The target was the long-chain acyl-CoA thioesterase FadM from Candidatus Cloacimonadota, or possibly one domain of it.

Target sequence: MIFEFRKRIYGYECDVYGHLNNANYLQILECARSEAMLEMDMSITRMRERNLQIFIRSFSLDYRKAIDLEEVIIVRSWYDKLTRVKGHWIQEILNSRQELCFRAEMIVVFASEGRSQRLPQDVYELFLSYKEPASDADPER

Starting minibinder sequence: MASVRYVARLKSSELLDLIGELPTDAQFIAELEFGEENLVIIEIRGSEDFIKEVKARLKDWFKRLKARQARSS

Predicted structure:
């Protein structure tokens, strides 16, 4: 499943030139991931009740095209690889002209109480049911 | 058609500050591995004049960073 998050860009998020500030992309990406988890019925609150945490181990950010003030963007989010211990997330931002402005790739790891943890079987099966087919990029387990 | 590449170990707050200092019309890739201090690789692409300006801006940013770190020692 490819999750979509629609958002307008507002002035407090922009620099003096009216472009989305580079650091604020990360906050928008986090909102999009949180919305995707809500759609899967495994919200951050439900993860916390299960003593489960998701941490970003690494990311690659590709800033391709500036995003303008008052633009309505679409954040597309999906994962194409998943094990019980880690996942590979991809997030893309399209502008109102459907141009690819930004791409992120992330390795995330699952944890409990600050230590690496295998996902419980029910959570793993739930997340697996939303996974996209693997691409040519092949993260290690 | 020019590029510049930086490799640094930064605290998370320093990383966010660095990314925020880059021009918002810049084309760049930032790669990060999280740890005690984050390993950061940034590659910026553009015209030769643009890269000259970015180099000067980041040189000053790193100078300010070193000055802040020296005051805390």
């Amino acid at each position: 499943m490819i999750f979509e998050f629609r958002k307008r860009i507002y002035g407090y998020e922009c620099d003096v030139y009216g472009h989305l500030n580079n650091a604020n992309y990360l906050q928008i990406l986090e909102c999009a991931r949180s919305e995707a988890m809500l759609e899967m019925d495994m919200s951050i609150t439900r993860m916390r009740e299960r003593n489960l945490q998701i941490f970003i181990r690494s990311f690659s950010l590709d800033y391709r095209k500036a995003i303008d003030l008052e633009e309505v963007i679409i954040v597309r989010s999906w994962y194409d690889k998943l094990t019980r211990v880690k996942g590979h997330w991809i997030q893309e931002i399209l502008n109102s002209r459907q141009e690819l402005c930004f791409r992120a790739e992330m390795i995330v790891v699952f944890a409990s109480e600050g230590r690496s943890q295998r996902l419980p079987q029910d959570v793993y099966e739930l997340f697996l049911s939303y996974k996209e087919p693997a691409s040519d990029a092949d993260p290690e387990r | 058609m020019a590029s510049v590449r930086y490799v640094a170990r930064l605290k998370s707050s320093e990383l966010l500050d660095l990314i925020g200092e880059l021009p918002t019309d810049a084309q760049f890739i930032a790669e990060l591995e999280f740890g005690e201090e984050n390993l950061v690789i940034i590659e910026i692409r553009g015209s030769e004049d643009f890269i000259k300006e970015v180099k000067a801006r980041l040189k000053d940013w790193f100078k300010r960073l070193k000055a802040r770190q020296a005051r805390s020692s």

All structures and binding effects described here were model predictions, not experimental findings.

## Candidate 1

With p.Leu22Phe, p.Leu32Asn and p.Phe34Leu, predicted binding appeared greatly diminished, and no reliable pose emerged. In the starting design, the binder's second strand had paired with a target strand through backbone hydrogen bonds. Along it, Leu32 had rested against target Phe59, and Phe34 against target Ile56, Arg57 and Phe59. Polar asparagine and smaller leucine may have covered this largely hydrophobic patch poorly.

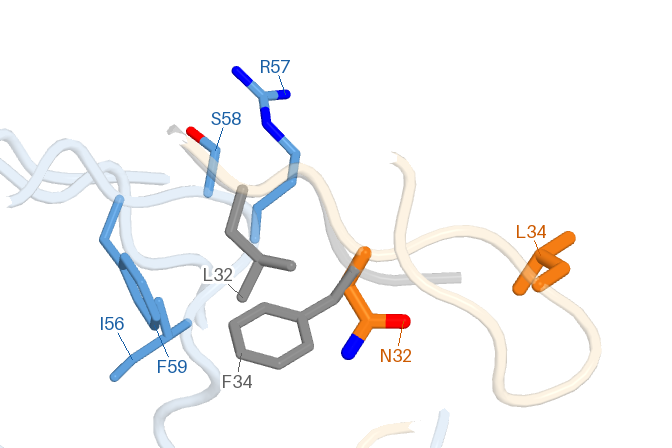
Edits p.Phe34Leu and p.Leu32Asn, overlaid on the earlier pose near target Ile56 to Phe59, with old side chains gray, new ones orange and target residues blue. These views use one predicted model apiece and draw its polar contacts as dashes; only those that persist from model to model count as bonds in the text.

## Candidate 2

The p.Leu16Asn, p.Thr24Val and p.Glu31Arg variant was predicted to bind far less tightly than the starting design. Binder Thr24, in a loop, had hydrogen-bonded to target Asp15 and His19. Valine, similar in shape but lacking the hydroxyl, kept the packing and lost those bonds. Arg31 only grazed target Ser60, where glutamate had packed, while position 16 remained marginal.

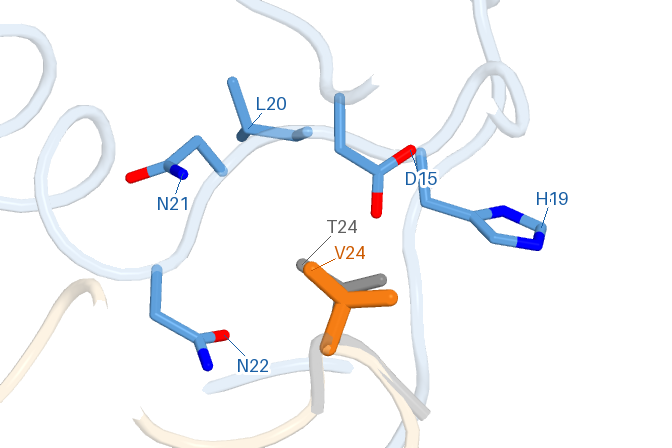
Edit p.Thr24Val beside target Asp15 and His19.

## Candidate 3

One would have expected the p.Asp25Glu, p.Ile29Ala and p.Phe34Pro variant to bind much more weakly than the starting design. Its placement was uncertain. Binder Ile29 had leaned on target Asp62, and Phe34 had paired with the backbone of target Arg57. Proline has neither an aromatic ring nor an amide hydrogen, so it may have disrupted both packing and pairing.

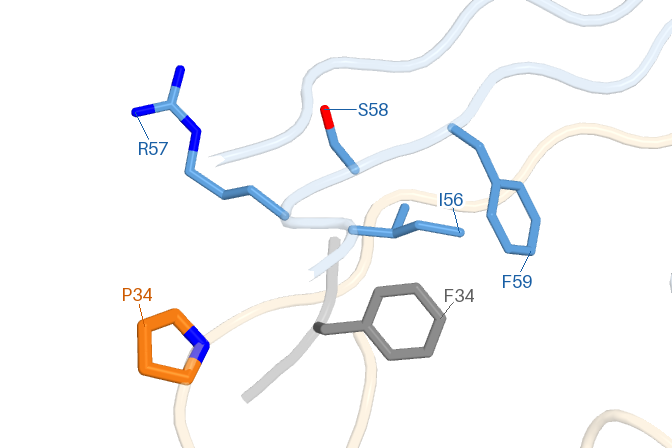
Edit p.Phe34Pro, overlaid on the earlier pose near target Ile56 to Phe59.

## Candidate 4

The edits p.Phe28His, p.Glu31Asp and p.Ala70Glu were together predicted to be strongly affinity-enhancing, and this became the best design so far. On the binder's pairing strand, His28 kept the backbone bonding and packing with target Tyr63 but no longer packed against target Asn22. Asp31 hydrogen-bonded to target Ser60, which the longer glutamate had only leaned on.

In the binder's first helix, Leu16 settled against target Ala23 and Leu26, and Ile19 gained contact with Ala23 while losing its backbone bond to Asn22. Glu70, in the second helix, had no lasting target contact. A better polar fit along the strand was plausible, but no edit was tested alone.

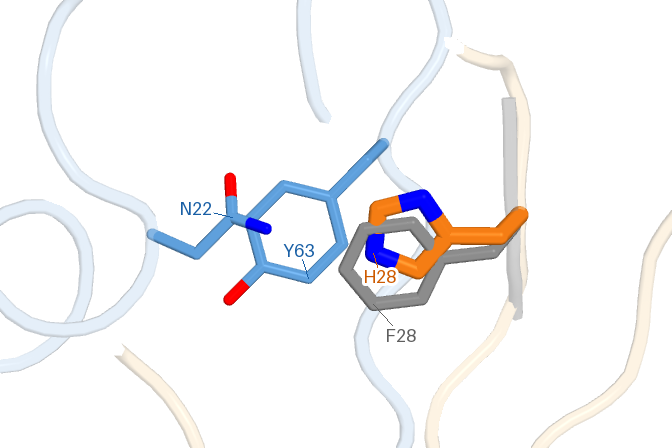
Edit p.Phe28His beside target Asn22 and Tyr63.

## Candidate 5

In the presence of p.Ile19Thr, p.Pro23Tyr and p.Phe34Asp, modelled binding fell far below that of the best design so far, with no dependable pose. Binder Ile19 had packed against target Asn22 and Ala23, and the backbone of Pro23 had bonded to Asn22. Threonine offered less nonpolar surface, tyrosine removed a loop constraint, and aspartate put a charge where Phe34 had met target Ile56. Any of these could have contributed.

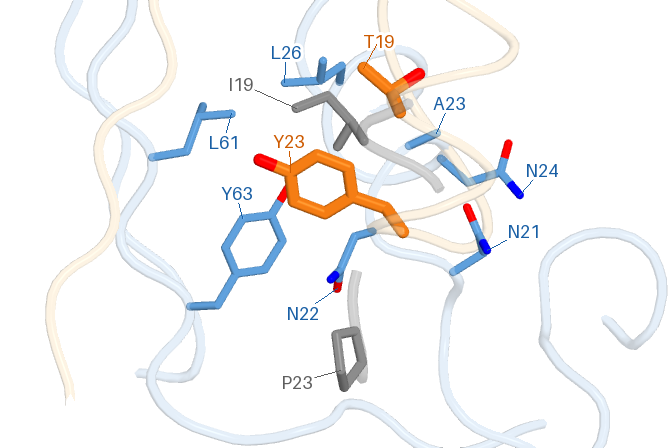
Edits p.Pro23Tyr and p.Ile19Thr, overlaid on the earlier pose near target Asn21, Asn22 and Ala23.

## Candidate 6

Taken as a whole, the p.Gln27Glu, p.Ile29Ser and p.Phe34Asp variant was expected to bind far less tightly than the best design so far. No convincing complex was found. Binder Gln27 had hydrogen-bonded to the backbone of target Arg64, and glutamate cannot donate such a bond through its charged side chain. Removing the packing of Ile29 and Phe34 probably added to the cost.

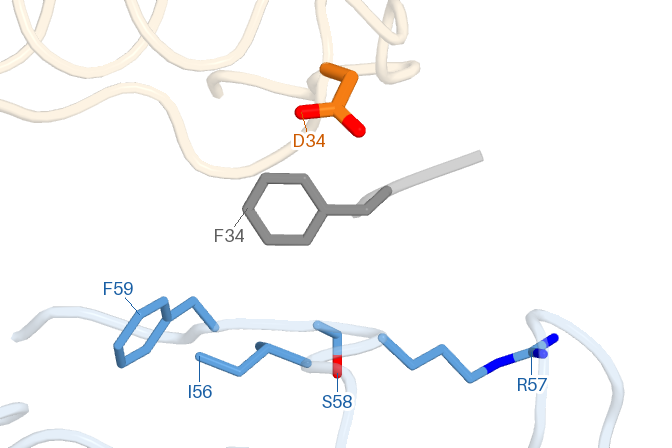
Edit p.Phe34Asp, overlaid on the earlier pose near target Ile56 to Phe59.

## Candidate 7

One would have expected the p.Glu36Pro, p.Gly46Ala and p.Arg68Met variant to bind about as tightly as the best design so far. These binder positions, in the second strand, third strand and second helix respectively, made no persistent target contact before or after, which probably explained the tolerance. The edits were not carried forward.

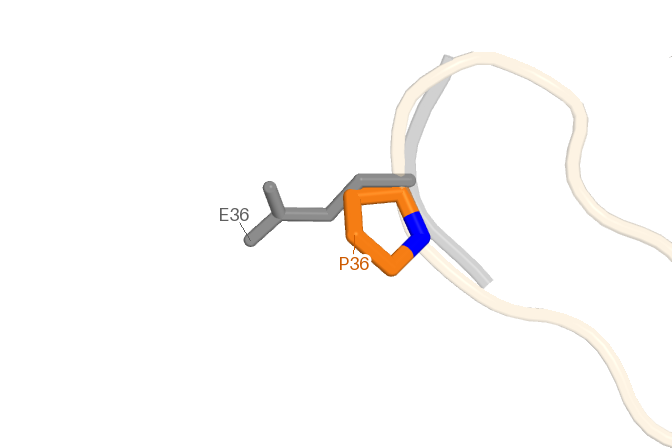
Edit p.Glu36Pro, with no target residue near enough to draw.

## Candidate 8

The combination of p.Leu22Asn, p.Thr24Leu and p.Ala30Tyr was predicted to be strongly affinity-reducing, leaving the pose unresolved. Binder Leu22 had bonded to target Asn22 through its backbone, so the effect of its side chain was unclear. Leucine at 24, like valine earlier, could not reproduce the hydroxyl's bonds to target Asp15 and His19. Tyrosine may have been too bulky where Ala30 had met target Leu61.

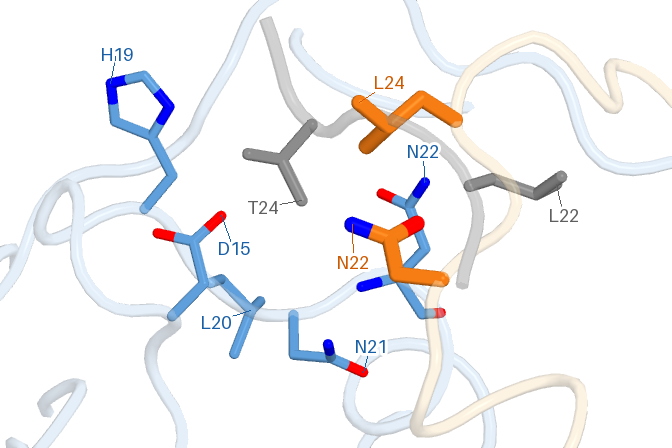
Edits p.Thr24Leu and p.Leu22Asn, overlaid on the earlier pose near target Asp15, His19 and Asn22.

## Candidate 9

With p.His28Arg, p.Leu32Phe and p.Phe34Leu, predicted binding appeared sharply diminished, and the binder had no well-defined placement. All three positions lay on the pairing strand, where they had packed against target Tyr63, Phe59 and Ile56 respectively. Swapping leucine and phenylalanine preserved overall hydrophobicity, so shape may have mattered, although the long, charged Arg28 could also have been responsible.

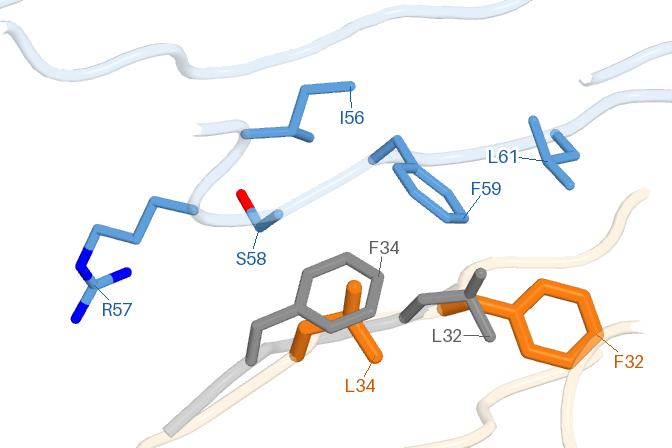
Edits p.Leu32Phe and p.Phe34Leu near target Ile56, Phe59 and Leu61.

## Candidate 10

The p.Asp17Gly, p.Gly20Ser and p.His28Phe variant was modelled as binding far less tightly than the best design so far, without a trustworthy pose. Binder Asp17 had made no regular target contact, but glycine can destabilize a helix. Gly20 had bonded through its backbone to target Asn21, perhaps leaving little room for serine. Phe28 had been compatible with a pose in the starting design, so its return was an incomplete explanation.

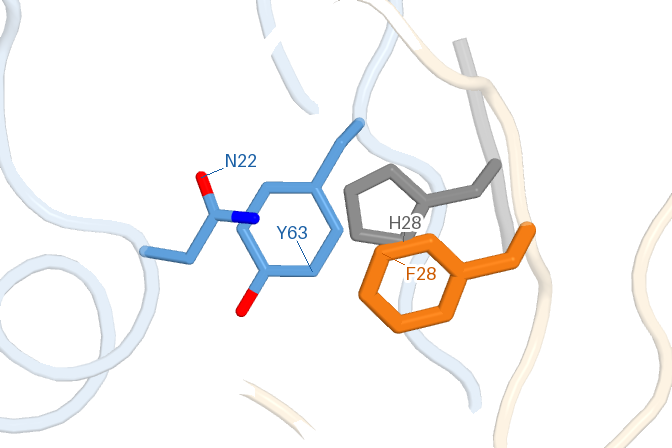
Edit p.His28Phe beside target Asn22 and Tyr63.

## Candidate 11

One would have expected the p.Ala30Ser, p.Asp31Val and p.Leu32Phe variant to bind much more weakly than the best design so far. The strand pairing slipped: binder Val31 took over from position 32 as the partner of target Phe59, and binder Ala26 and Gln27 paired with target Tyr63. Ser30 and Phe32 scarcely reached the target. The bonds from position 31 to target Ser60 and from Thr24 to target Asp15 disappeared, as did the packing of Leu16. The altered polar and nonpolar pattern may have favored this shifted register.

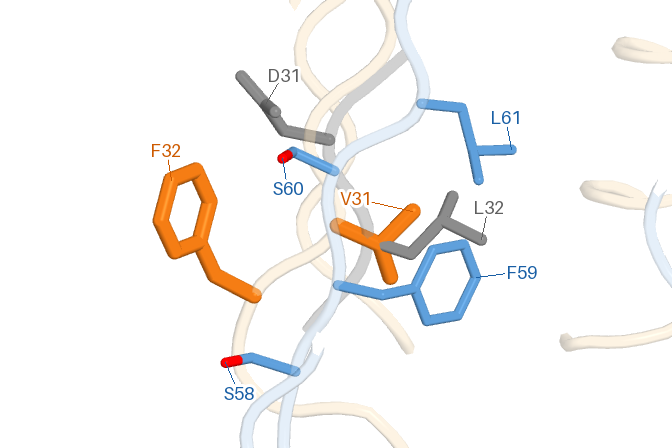
Edits p.Asp31Val and p.Leu32Phe near target Ser58 to Leu61.

## Candidate 12

Together, p.His28Gln, p.Asp31Thr and p.Phe34Leu were classed as strongly affinity-reducing in the prediction, and no credible pose remained. The edits replaced the binder's ring against target Tyr63, its carboxylate bonded to target Ser60, and its ring against target Ile56 and Arg57. Every candidate with Leu34 had now lacked a reliable pose, which suggested that leucine was a poor substitute there.

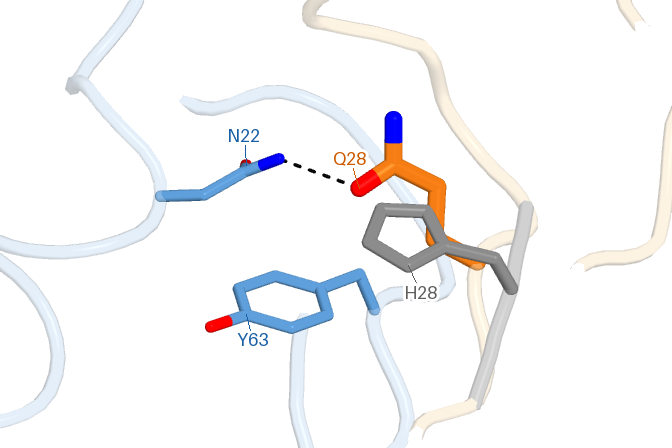
Edit p.His28Gln beside target Asn22 and Tyr63.

## Candidate 13

In the presence of p.Ile19Lys, p.Asp25Ser and p.Glu33Val, modelled binding dropped steeply, and the binder's position became uncertain. Binder Asp25 and Glu33 had only brushed the target. Ile19 had fitted against target Asn22 and Ala23, making the flexible, charged lysine the likeliest cause.

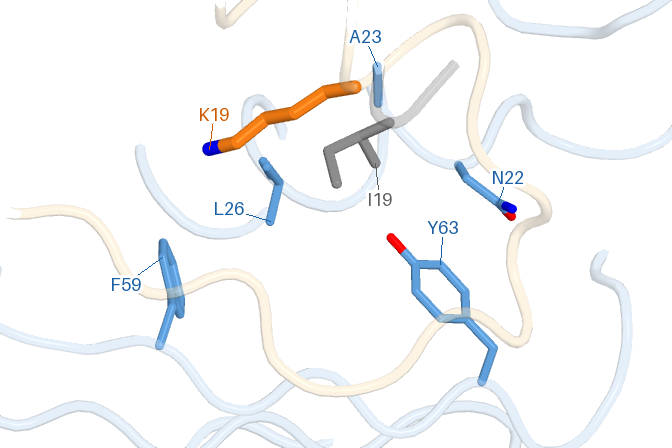
Edit p.Ile19Lys, overlaid on the earlier pose near target Asn22, Ala23 and Leu26.

## Candidate 14

The p.Ser12Arg, p.Ala30Ile and p.Gln69Arg variant was predicted to bind more tightly than the best design so far, and replaced it. In the binder's first helix, Arg12 formed a salt bridge with target Glu30, where serine had made no lasting contact. Binder Ile30 kept alanine's backbone pairing and packing with target Leu61 and also reached Tyr63. Its branched, nonpolar side chain suits both a strand and such neighbors. Arg69 made no steady target contact. The salt bridge and the added packing could each have helped.

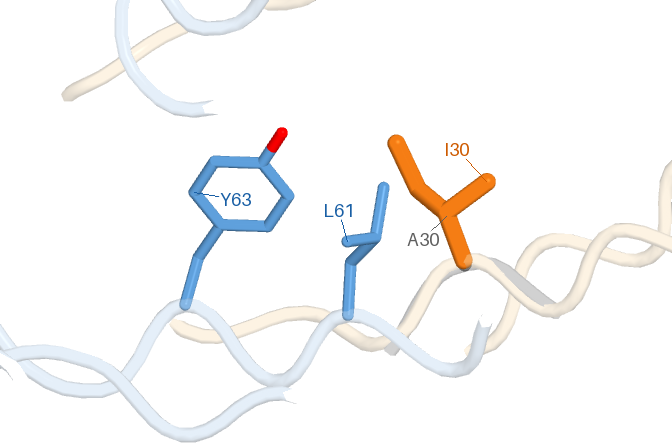
Edit p.Ala30Ile beside target Leu61 and Tyr63.

## Candidate 15

One would have expected the p.Pro23Gly, p.Asp25Trp and p.Leu32Phe variant to bind more weakly than the new best design so far. Binder Phe32 kept its contacts with target Phe59 and reached Leu61, but Ile30 lost its packing there, perhaps through crowding. Gly23 gained a backbone bond to target Asn22, while Trp25 found no regular partner. Binder Gly20 lost its bond to target Asn21, and Thr24 its packing on target His19, suggesting that the loop had shifted.

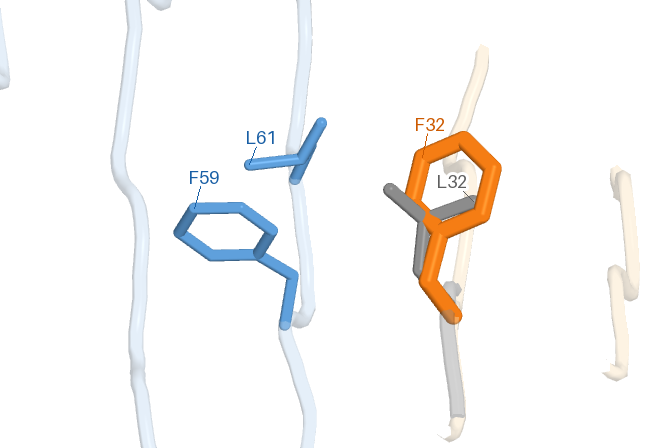
Edit p.Leu32Phe beside target Phe59 and Leu61.

## Candidate 16

The edits p.Ile19Val, p.Ile30Leu and p.Leu32Asp were jointly predicted to be strongly affinity-reducing, with no settled pose. Aspartate put a charge where binder Leu32 had covered target Phe59, probably the harshest change. The subtler edits shortened the side chain facing target Ala23 and reshaped the one facing target Leu61 and Tyr63, but their effects could not be separated.

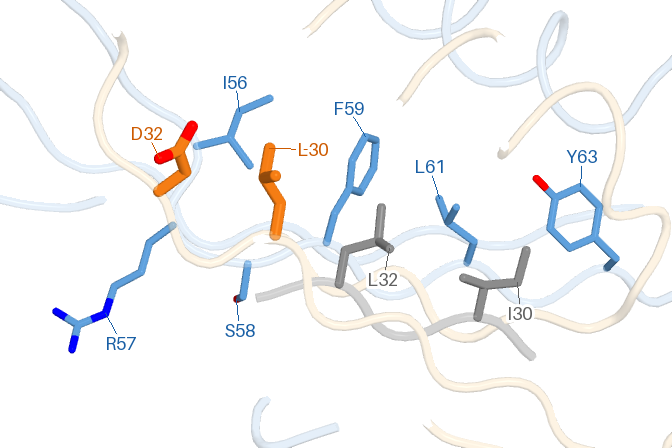
Edits p.Ile30Leu and p.Leu32Asp, overlaid on the earlier pose near target Phe59, Leu61 and Tyr63.

## Candidate 17

With p.His28Gln, p.Ile29Asn and p.Leu32Tyr, predicted binding appeared greatly diminished against the best design so far. Binder Gln28 preserved the contacts with target Tyr63 and a hydrogen bond to target Asn22 that histidine had by then acquired. Asn29 traded packing on target Asp62 for a bond to the backbone of target Leu61. Tyr32 held on to target Phe59 and reached Leu61. The contacts did not explain so large a decline.

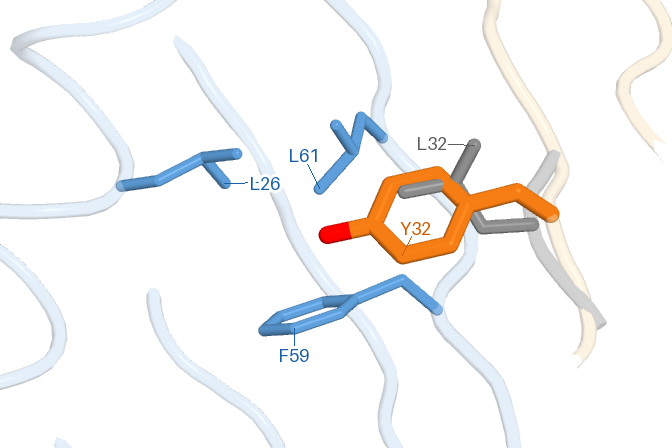
Edit p.Leu32Tyr near target Leu26, Phe59 and Leu61.

## The resulting design

Candidate 14 was the best overall, with a confidently modelled interface and far stronger predicted binding than the start. It carried p.Ser12Arg, p.Phe28His, p.Ala30Ile, p.Glu31Asp, p.Gln69Arg and p.Ala70Glu.

Final sequence: MASVRYVARLKRSELLDLIGELPTDAQHIIDLEFGEENLVIIEIRGSEDFIKEVKARLKDWFKRLKARRERSS

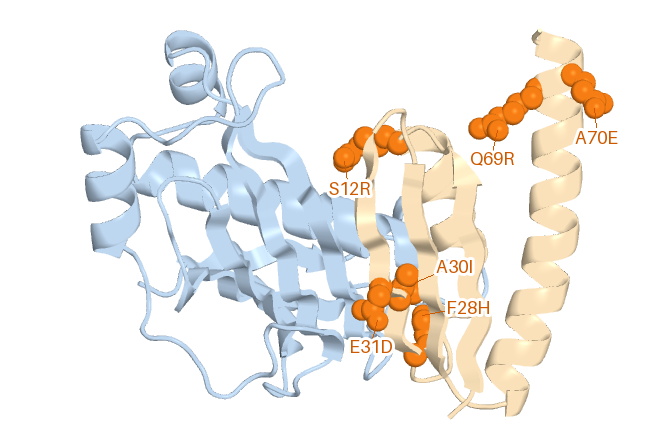
The final complex, with the target pale blue, the binder pale orange and side chains differing from the start as orange spheres.

The predictions favored a binder strand paired in register with target Arg57 to Tyr63. Its preferred side chains were histidine at 28 by target Asn22 and Tyr63, branched hydrophobic residues at 29, 30 and 32 (Ile, Ile and Leu), a short carboxylate at 31 for target Ser60, and phenylalanine at 34 against target Ile56.

Beyond the strand, they favored binder Arg12 opposite target Glu30, nonpolar Leu16 and Ile19 against the target helix around Ala23, and Gly20 by target Asn21. In the binder's loop, Thr24 supplied a hydroxyl for target Asp15 and His19, and Gln27 an amide for the backbone of target Arg64.

Predicted binding was poorer in candidates that replaced Phe34, Ile19 or Ile29, removed the Thr24 hydroxyl, or made position 32 polar or aromatic. Because edits always came in groups, these preferences remained inferences about the individual positions.